Minibinder variants against a MerR family regulator

A tyrosine supplied the only aromatic ring in this site on a MerR family DNA-binding transcriptional regulator from Actinomycetes. It adjoined a largely hydrophobic surface of helices and loops, interrupted by glutamates and an asparagine.

Target sequence: MQMLIGELAEYVGTSPRSLRHYEQQGLLSPERGANGYRVYDETDVIRAVNVKELFDAGLTSADVRQYLVAGCLDQPLMAAPRCSAELETVRQRLASVDELIGRLERTRERLVERSRGLEDELDVG

Starting minibinder, 66 residues: SHYNKPQYFLYIRWLNMQRVKELVKQGKDKEAFKVYEEMQKFFKGAGNNFFARLFEQFYEKIMRER

Structure prediction before any mutation:
């Protein structure tokens, strides 16, 4: 029933380092075996698969934690009915990404204007 | 496009767990066993012995507790 970290990483398609990171972020809570090795049960396997998929989709640890708190990580993400927290979390993440894109676009515009100004000053000939 | 293979296997397992639960609730043990056999063939045929074992453990538990 239980897996060790290398086995779980292989099944999930990730690395032991990533699985340890999930634990550090509070997204997994494996037990320790008699020798101190992490042991992962069925719940841990389901959560690890879901966590990796959400990170691959561009969600942050904070976003994924919202899934966890709402109980969205204990069954397949495709399961019906869908977890109600999913839409809100994704919308919040999209809004944050859109804001960052806007800031980057404004920065790019300022640099273009500065470049043109410098060209004009250097080309006044 | 591409299914995430682990997520797809989780979903197939979950879906067929619901089918087995419903069939057992209706007293259709033969049909539930047929679903179990299909899942063993599916997971083992895909080389996924881990999910085959997970489904077997689920099936044994539900048939014991029915």
């Amino acid at each position: 029933m239980q897996m060790l970290i290398g086995e779980l990483a292989e099944y999930v398609g990730t690395s032991p380092r990533s699985l340890r990171h999930y634990e550090q972020q509070g997204l997994l809570s494996p037990e320790r075996g008699a020798n101190g090795y992490r042991v992962y049960d069925e719940t841990d396997v389901i959560r690890a698969v879901n966590v990796k998929e959400l990170f691959d989709a561009g969600l942050t640890s904070a976003d994924v934690r919202q899934y966890l708190v709402a109980g969205c990580l204990d069954q397949p993400l495709m399961a019906a009915p869908r977890c109600s927290a999913e839409l809100e979390t994704v919308r919040q993440r999209l809004a944050s990404v859109d804001e960052l894109i806007g800031r980057l676009e404004r920065t790019r515009e300022r640099l273009v204007e500065r470049s043109r100004g410098l060209e004009d000053e250097l080309d006044v000939g | 496009s591409h299914y995430n293979k682990p997520q797809y296997f989780l979903y197939i397992r979950w879906l067929n767990m619901q089918r087995v639960k419903e069939l057992v609730k209706q007293g259709k043990d033969k049909e539930a066993f047929k679903v179990y056999e299909e899942m063993q063939k599916f997971f083992k045929g895909a080389g996924n012995n881990f999910f085959a074992r997970l489904f077997e453990q689920f099936y044994e538990k539900i048939m014991r507790e029915r």

Every structure and binding outcome here was predicted by computation, and none was measured in an assay.

Step 1 was N48Y/R53M. The binder's Asn48, in a loop, grazed target Tyr11, while Arg53 in helix 3 had no consistent partner. Computed binding was essentially unchanged, so the starting design remained the current lead. The new tyrosine lay against target Tyr11, the methionine met target Met1, and the backbone of binder Pro6 gained a hydrogen bond to target Tyr11. These extra contacts apparently brought little net benefit.

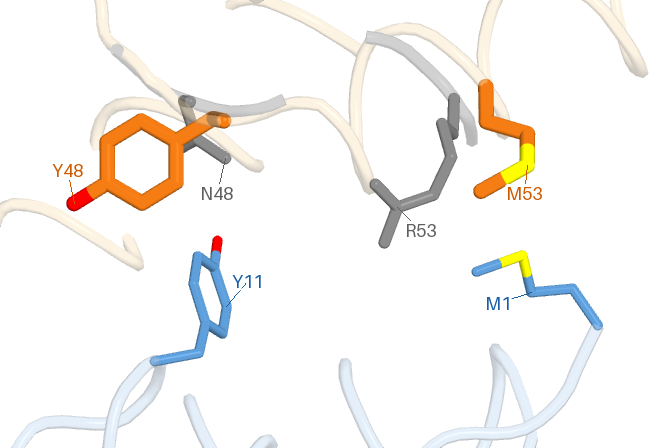
N48Y/R53M beside target Met1 and Tyr11, with old side chains gray, new ones orange and target residues blue. Each close-up shows one of several predicted models, with close polar atoms joined by dashes; a bond that most other predictions lack is treated as absent in the text.

Step 2, Y11F/Q57M, changed the binder's own Tyr11, which rested on target Met78 from helix 1, and Gln57, which met target Met1 from helix 3. The pair was disfavored by the calculation. The binder could no longer be placed reliably, leaving it unclear whether losing the hydroxyl, the amide or both was responsible.

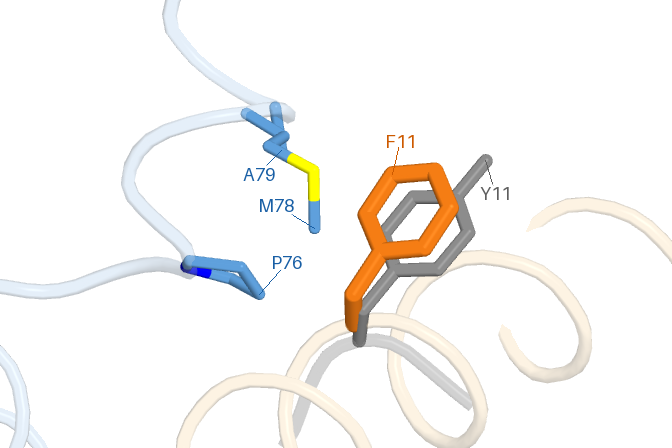
Y11F with target Pro76, Met78 and Ala79.

In step 3, L10Y/Y11V replaced neighbors in helix 1. Binder Leu10 sat among target Ile46, Val49 and Pro76, and binder Tyr11 covered Met78. Computed binding went down sharply, and no dependable pose emerged. A tyrosine may have crowded the leucine's hydrophobic niche, or valine may have been too short to reach Met78.

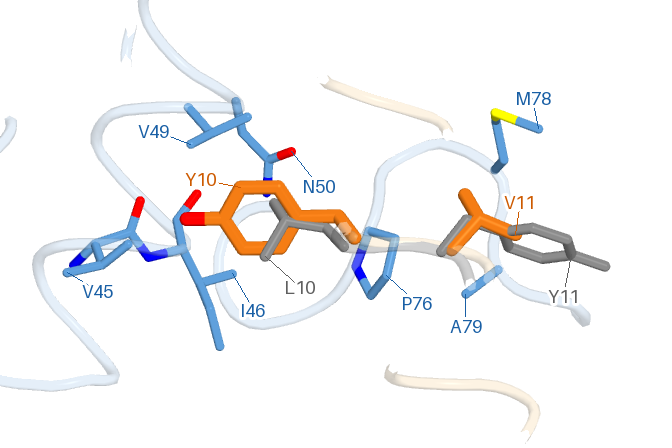
L10Y/Y11V laid onto the earlier pose, with target Ile46, Val49, Pro76 and Met78.

Step 4 made L10P alone, at the same contact with target Ile46, Val49 and Pro76. It underperformed badly in silico, with no trustworthy placement. Proline lacks both leucine's reach and a backbone amide hydrogen, so it probably removed packing and distorted helix 1 at once.

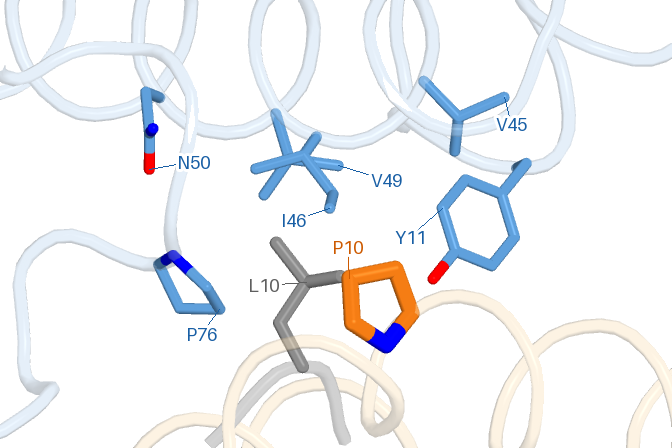
L10P with target Val45, Ile46, Val49 and Pro76.

Step 5 was L54I in helix 3, where the leucine only brushed target Met1 and Glu42. The calculation showed no real preference, and the edit was dropped. Isoleucine packed against both residues, binder Arg13 leaned onto Glu42, and binder Asn48 hydrogen-bonded to target Tyr11. The position seemed to accept either aliphatic shape.

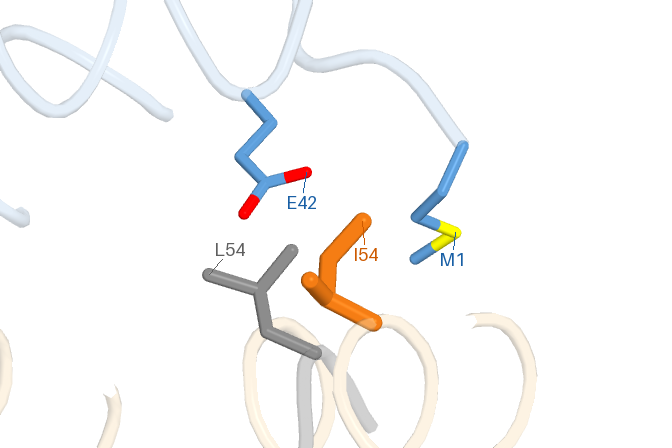
L54I near target Met1 and Glu42.

Step 6, L10E/Y11Q, exchanged the binder leucine facing target Ile46, Val49 and Pro76 and the tyrosine facing Met78. Computed binding went down, and the pose became uncertain. Burying a carboxylate among nonpolar side chains would be expected to cost energy, although losing the neighboring ring could also have mattered.

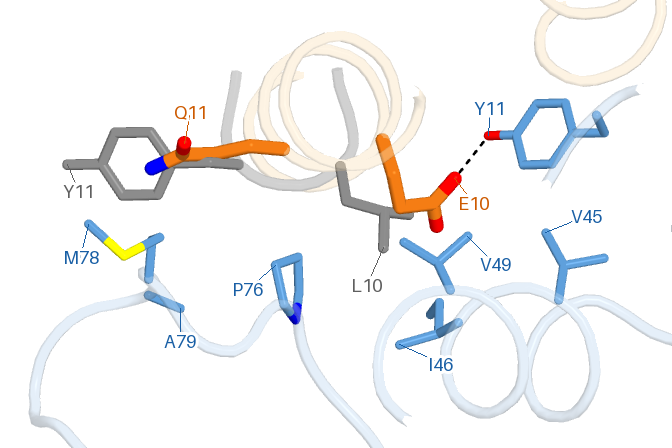
L10E/Y11Q with target Ile46, Val49, Pro76 and Met78.

With L10F/L54R, step 7 altered that same enclosed leucine and the helix 3 leucine lying lightly against target Met1 and Glu42. The calculation strongly disfavored the variant and gave no reliable arrangement. Phenylalanine might have been too bulky despite being hydrophobic, or arginine might have disturbed the packing of helix 3.

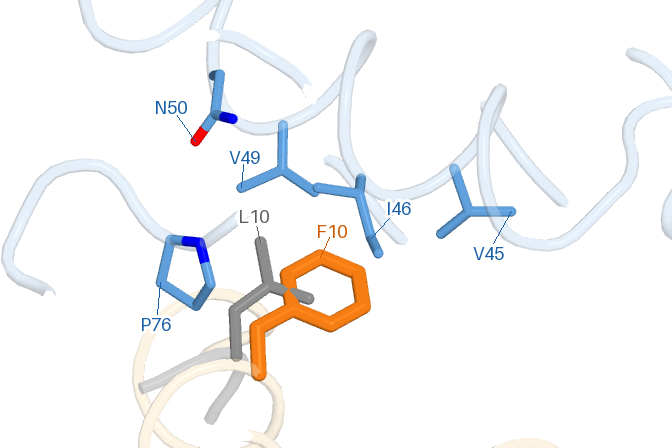
L10F with target Ile46, Val49, Asn50 and Pro76.

Step 8 introduced P6R early in helix 1, where the proline nestled against target Tyr11, Val12 and Val49. The variant underperformed in silico, and its position on the target was unresolved. A compact nonpolar ring presumably suited this patch better than a long, charged chain.

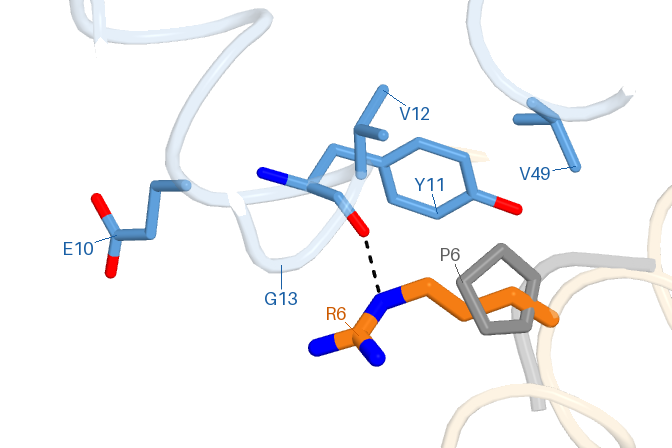
P6R beside target Tyr11, Val12 and Val49.

Step 9 was Q7V. From helix 1, binder Gln7 lay against target Val49, Glu53 and Leu77, hydrogen-bonding to Asn50, Glu53 and the Leu77 backbone. Computed binding fell, leaving no pose worth interpreting. Valine's side chain cannot form those hydrogen bonds, and their loss was the likely cause.

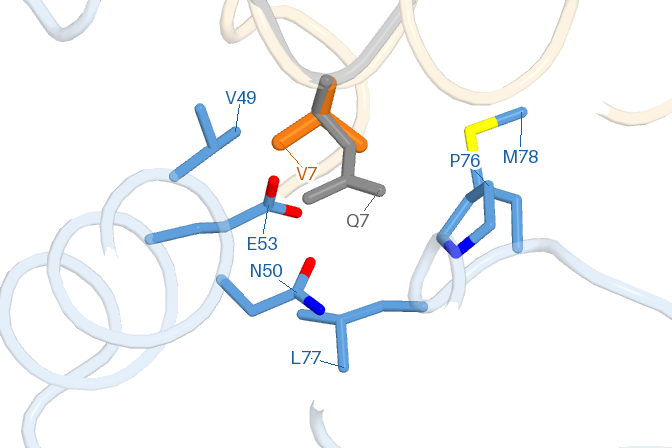
Q7V laid onto the earlier pose, with target Val49, Asn50, Glu53 and Leu77.

In step 10, L10I/Y11F moved the branch point of the side chain facing target Ile46, Val49 and Pro76, and removed the hydroxyl from the ring on Met78. This was disfavored by the calculation, and the binder had no well-defined placement. Y11F was shared with step 2, which cast suspicion on the missing hydroxyl, but neither step isolated it.

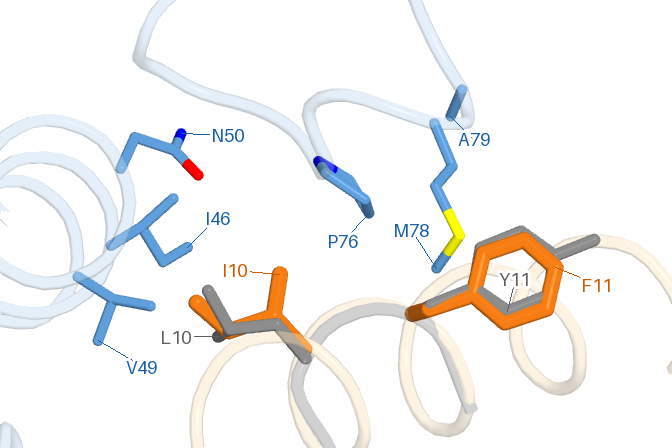
L10I/Y11F with target Ile46, Val49, Pro76 and Met78.

Step 11, N4H, lay in the loop before helix 1, where the asparagine made glancing contact with target Glu53. Computed binding stayed about level, and the starting design was still the current lead. Histidine found no lasting partner, and a hydrogen bond gained between binder Asn48 and target Tyr11 brought no evident advantage.

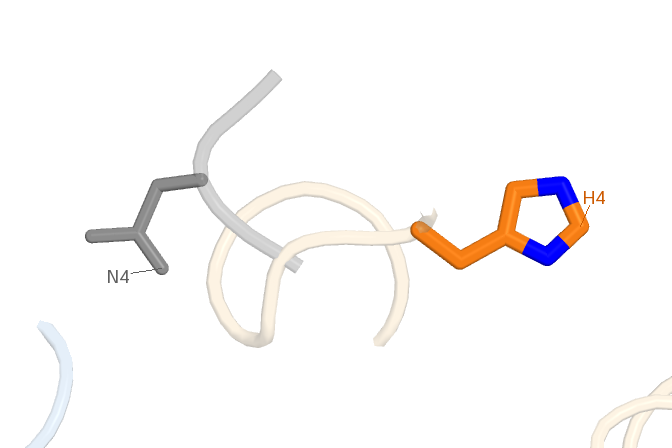
N4H, with the old binder laid onto the new pose and no target residue near enough to draw.

Step 12, Q7L/L10F, replaced the binder glutamine bonded to target Asn50, Glu53 and Leu77, along with the leucine against Ile46, Val49 and Pro76. It underperformed by a wide margin in silico and could not be positioned with confidence. Lost hydrogen bonds and crowding by the ring were both plausible reasons.

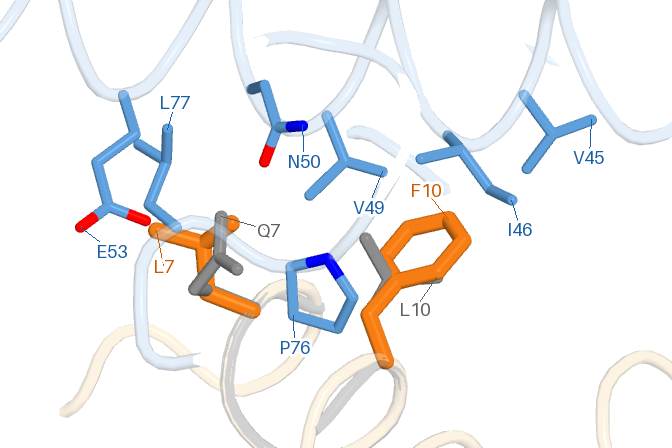
Q7L/L10F laid onto the earlier pose, with target Ile46, Val49, Asn50, Glu53 and Leu77.

Step 13 made N4S, at the loop asparagine that skimmed target Glu53. Computed binding went up, and this variant became the current lead. Ser4 hydrogen-bonded to Glu53 through both backbone and side chain. Binder Tyr3 also settled onto target Glu53 and Met78, and binder Gln7 reached Met78. The short hydroxyl side chain probably let the loop approach the carboxylate in a way that asparagine and histidine did not.

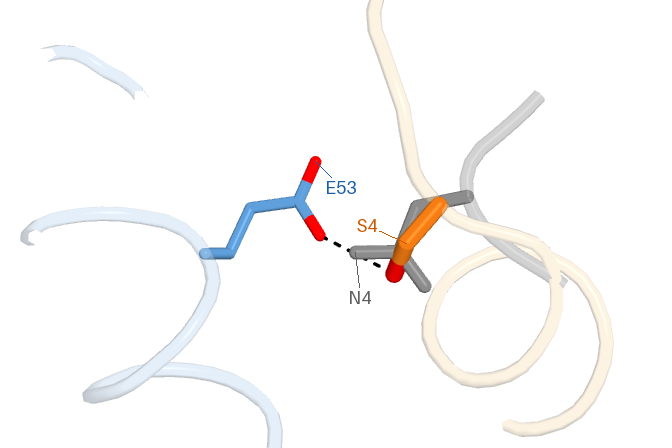
N4S next to target Glu53.

Step 14 added Y8Q/R53A. In the current lead, Tyr8 of helix 1 touched target Met78, and Arg53 of helix 3 touched target Met1. The pair was favored by the calculation and carried forward. Gln8 made no persistent target contact, Ala53 still met Met1, and binder Trp14 gained a hydrogen bond to target Gln75. Meanwhile binder Gln7, Tyr11 and Phe50 lost their packing with target Met78, Ala79 and Tyr11, respectively. The contacts did not readily explain the gain, and neither edit could be credited alone.

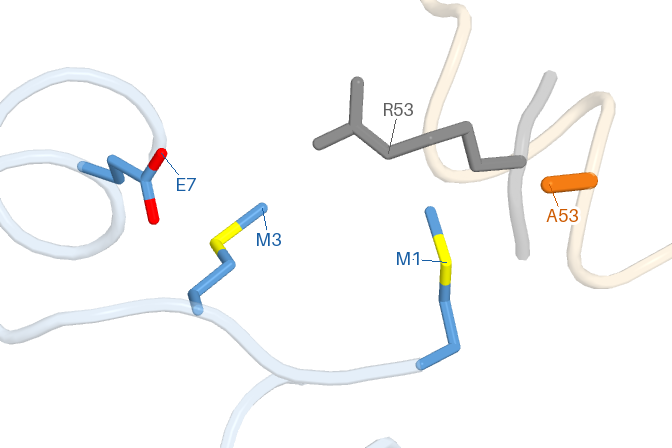
R53A with target Met1, Met3 and Glu7.

Step 15 was R13Y/F51L. Binder Arg13 in helix 1 formed a salt bridge with target Glu42, and Phe51 in helix 3 leaned on target Tyr11. The variant outperformed the current lead in silico and replaced it. Tyr13 both packed against Glu42 and hydrogen-bonded to it, while Leu51 kept the contact with target Tyr11. Binder Pro6 gained a backbone hydrogen bond to that tyrosine but left Val49, binder Gln7 packed against Val49 and Met78, and binder Trp14 lost its Gln75 hydrogen bond and Ala80 contact. The new ring may have compensated for the salt bridge, or the smaller leucine may have let the helices settle differently.

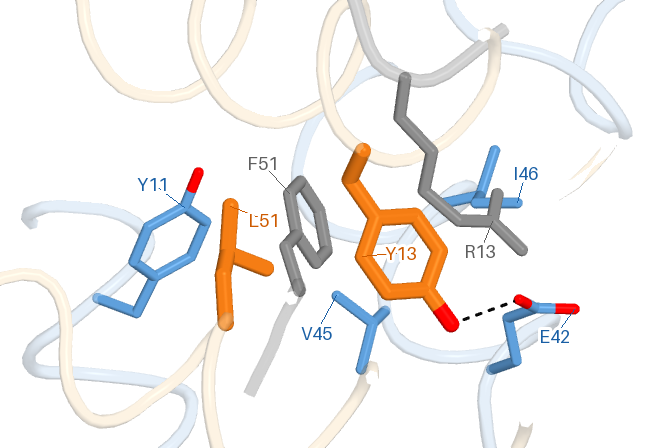
R13Y/F51L with target Tyr11, Glu42, Val45 and Ile46.

Step 16 introduced F58E in helix 3, where the phenylalanine rested against target Glu42. Computed binding rose, and the edit was kept. Glu58 still touched Glu42, bringing like charges close together, and binder Tyr3 lost a hydrogen bond to target Arg82. Neither change would normally help, so the contacts left this result unexplained.

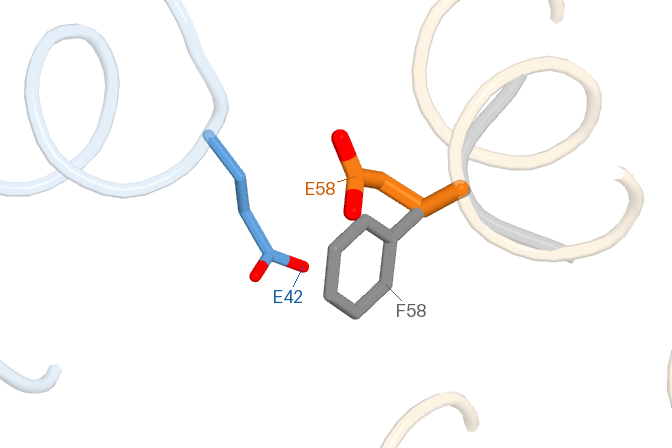
F58E beside target Glu42.

The best design of the series carried N4S/Y8Q/R13Y/F51L/R53A/F58E. It far outperformed the starting design in silico, and its interface was predicted with confidence.

Final sequence: SHYSKPQQFLYIYWLNMQRVKELVKQGKDKEAFKVYEEMQKFFKGAGNNFLAALFEQEYEKIMRER

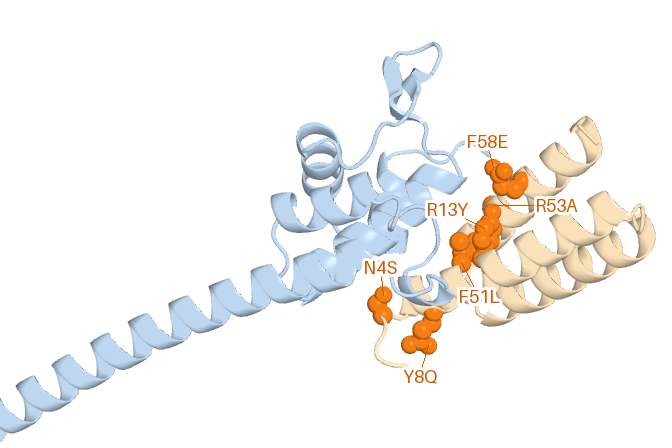
The whole final complex, with the target pale blue, the binder pale orange and side chains that differ from the start as orange spheres.

Overall, the predictions favored a binder anchored by helix 1. It presented a compact Pro6 to target Tyr11, the Gln7 amide to target Asn50 and the backbone of Leu77 and Met78, and Leu10 to target Ile46, Val49 and Pro76. The binder's aromatic Tyr11 and Trp14 covered the target stretch from Gln75 to Ala79. From helix 3, hydrophobic Phe50, Leu51 and Leu54 together covered target Met3, Tyr11 and Val45. The target's glutamates were met by hydroxyl groups, with Ser4 at Glu53, supported by the packing of binder Tyr3, and Tyr13 at Glu42, although only the serine was tested alone. Glutamate was also favored over phenylalanine at binder position 58, for no evident reason.

The predictions argued against arginine at binder position 6, valine at 7 and proline at 10. Every other replacement of binder Leu10 or Tyr11 was disfavored too, though always within a pair of edits, so keeping both residues was the better-supported choice.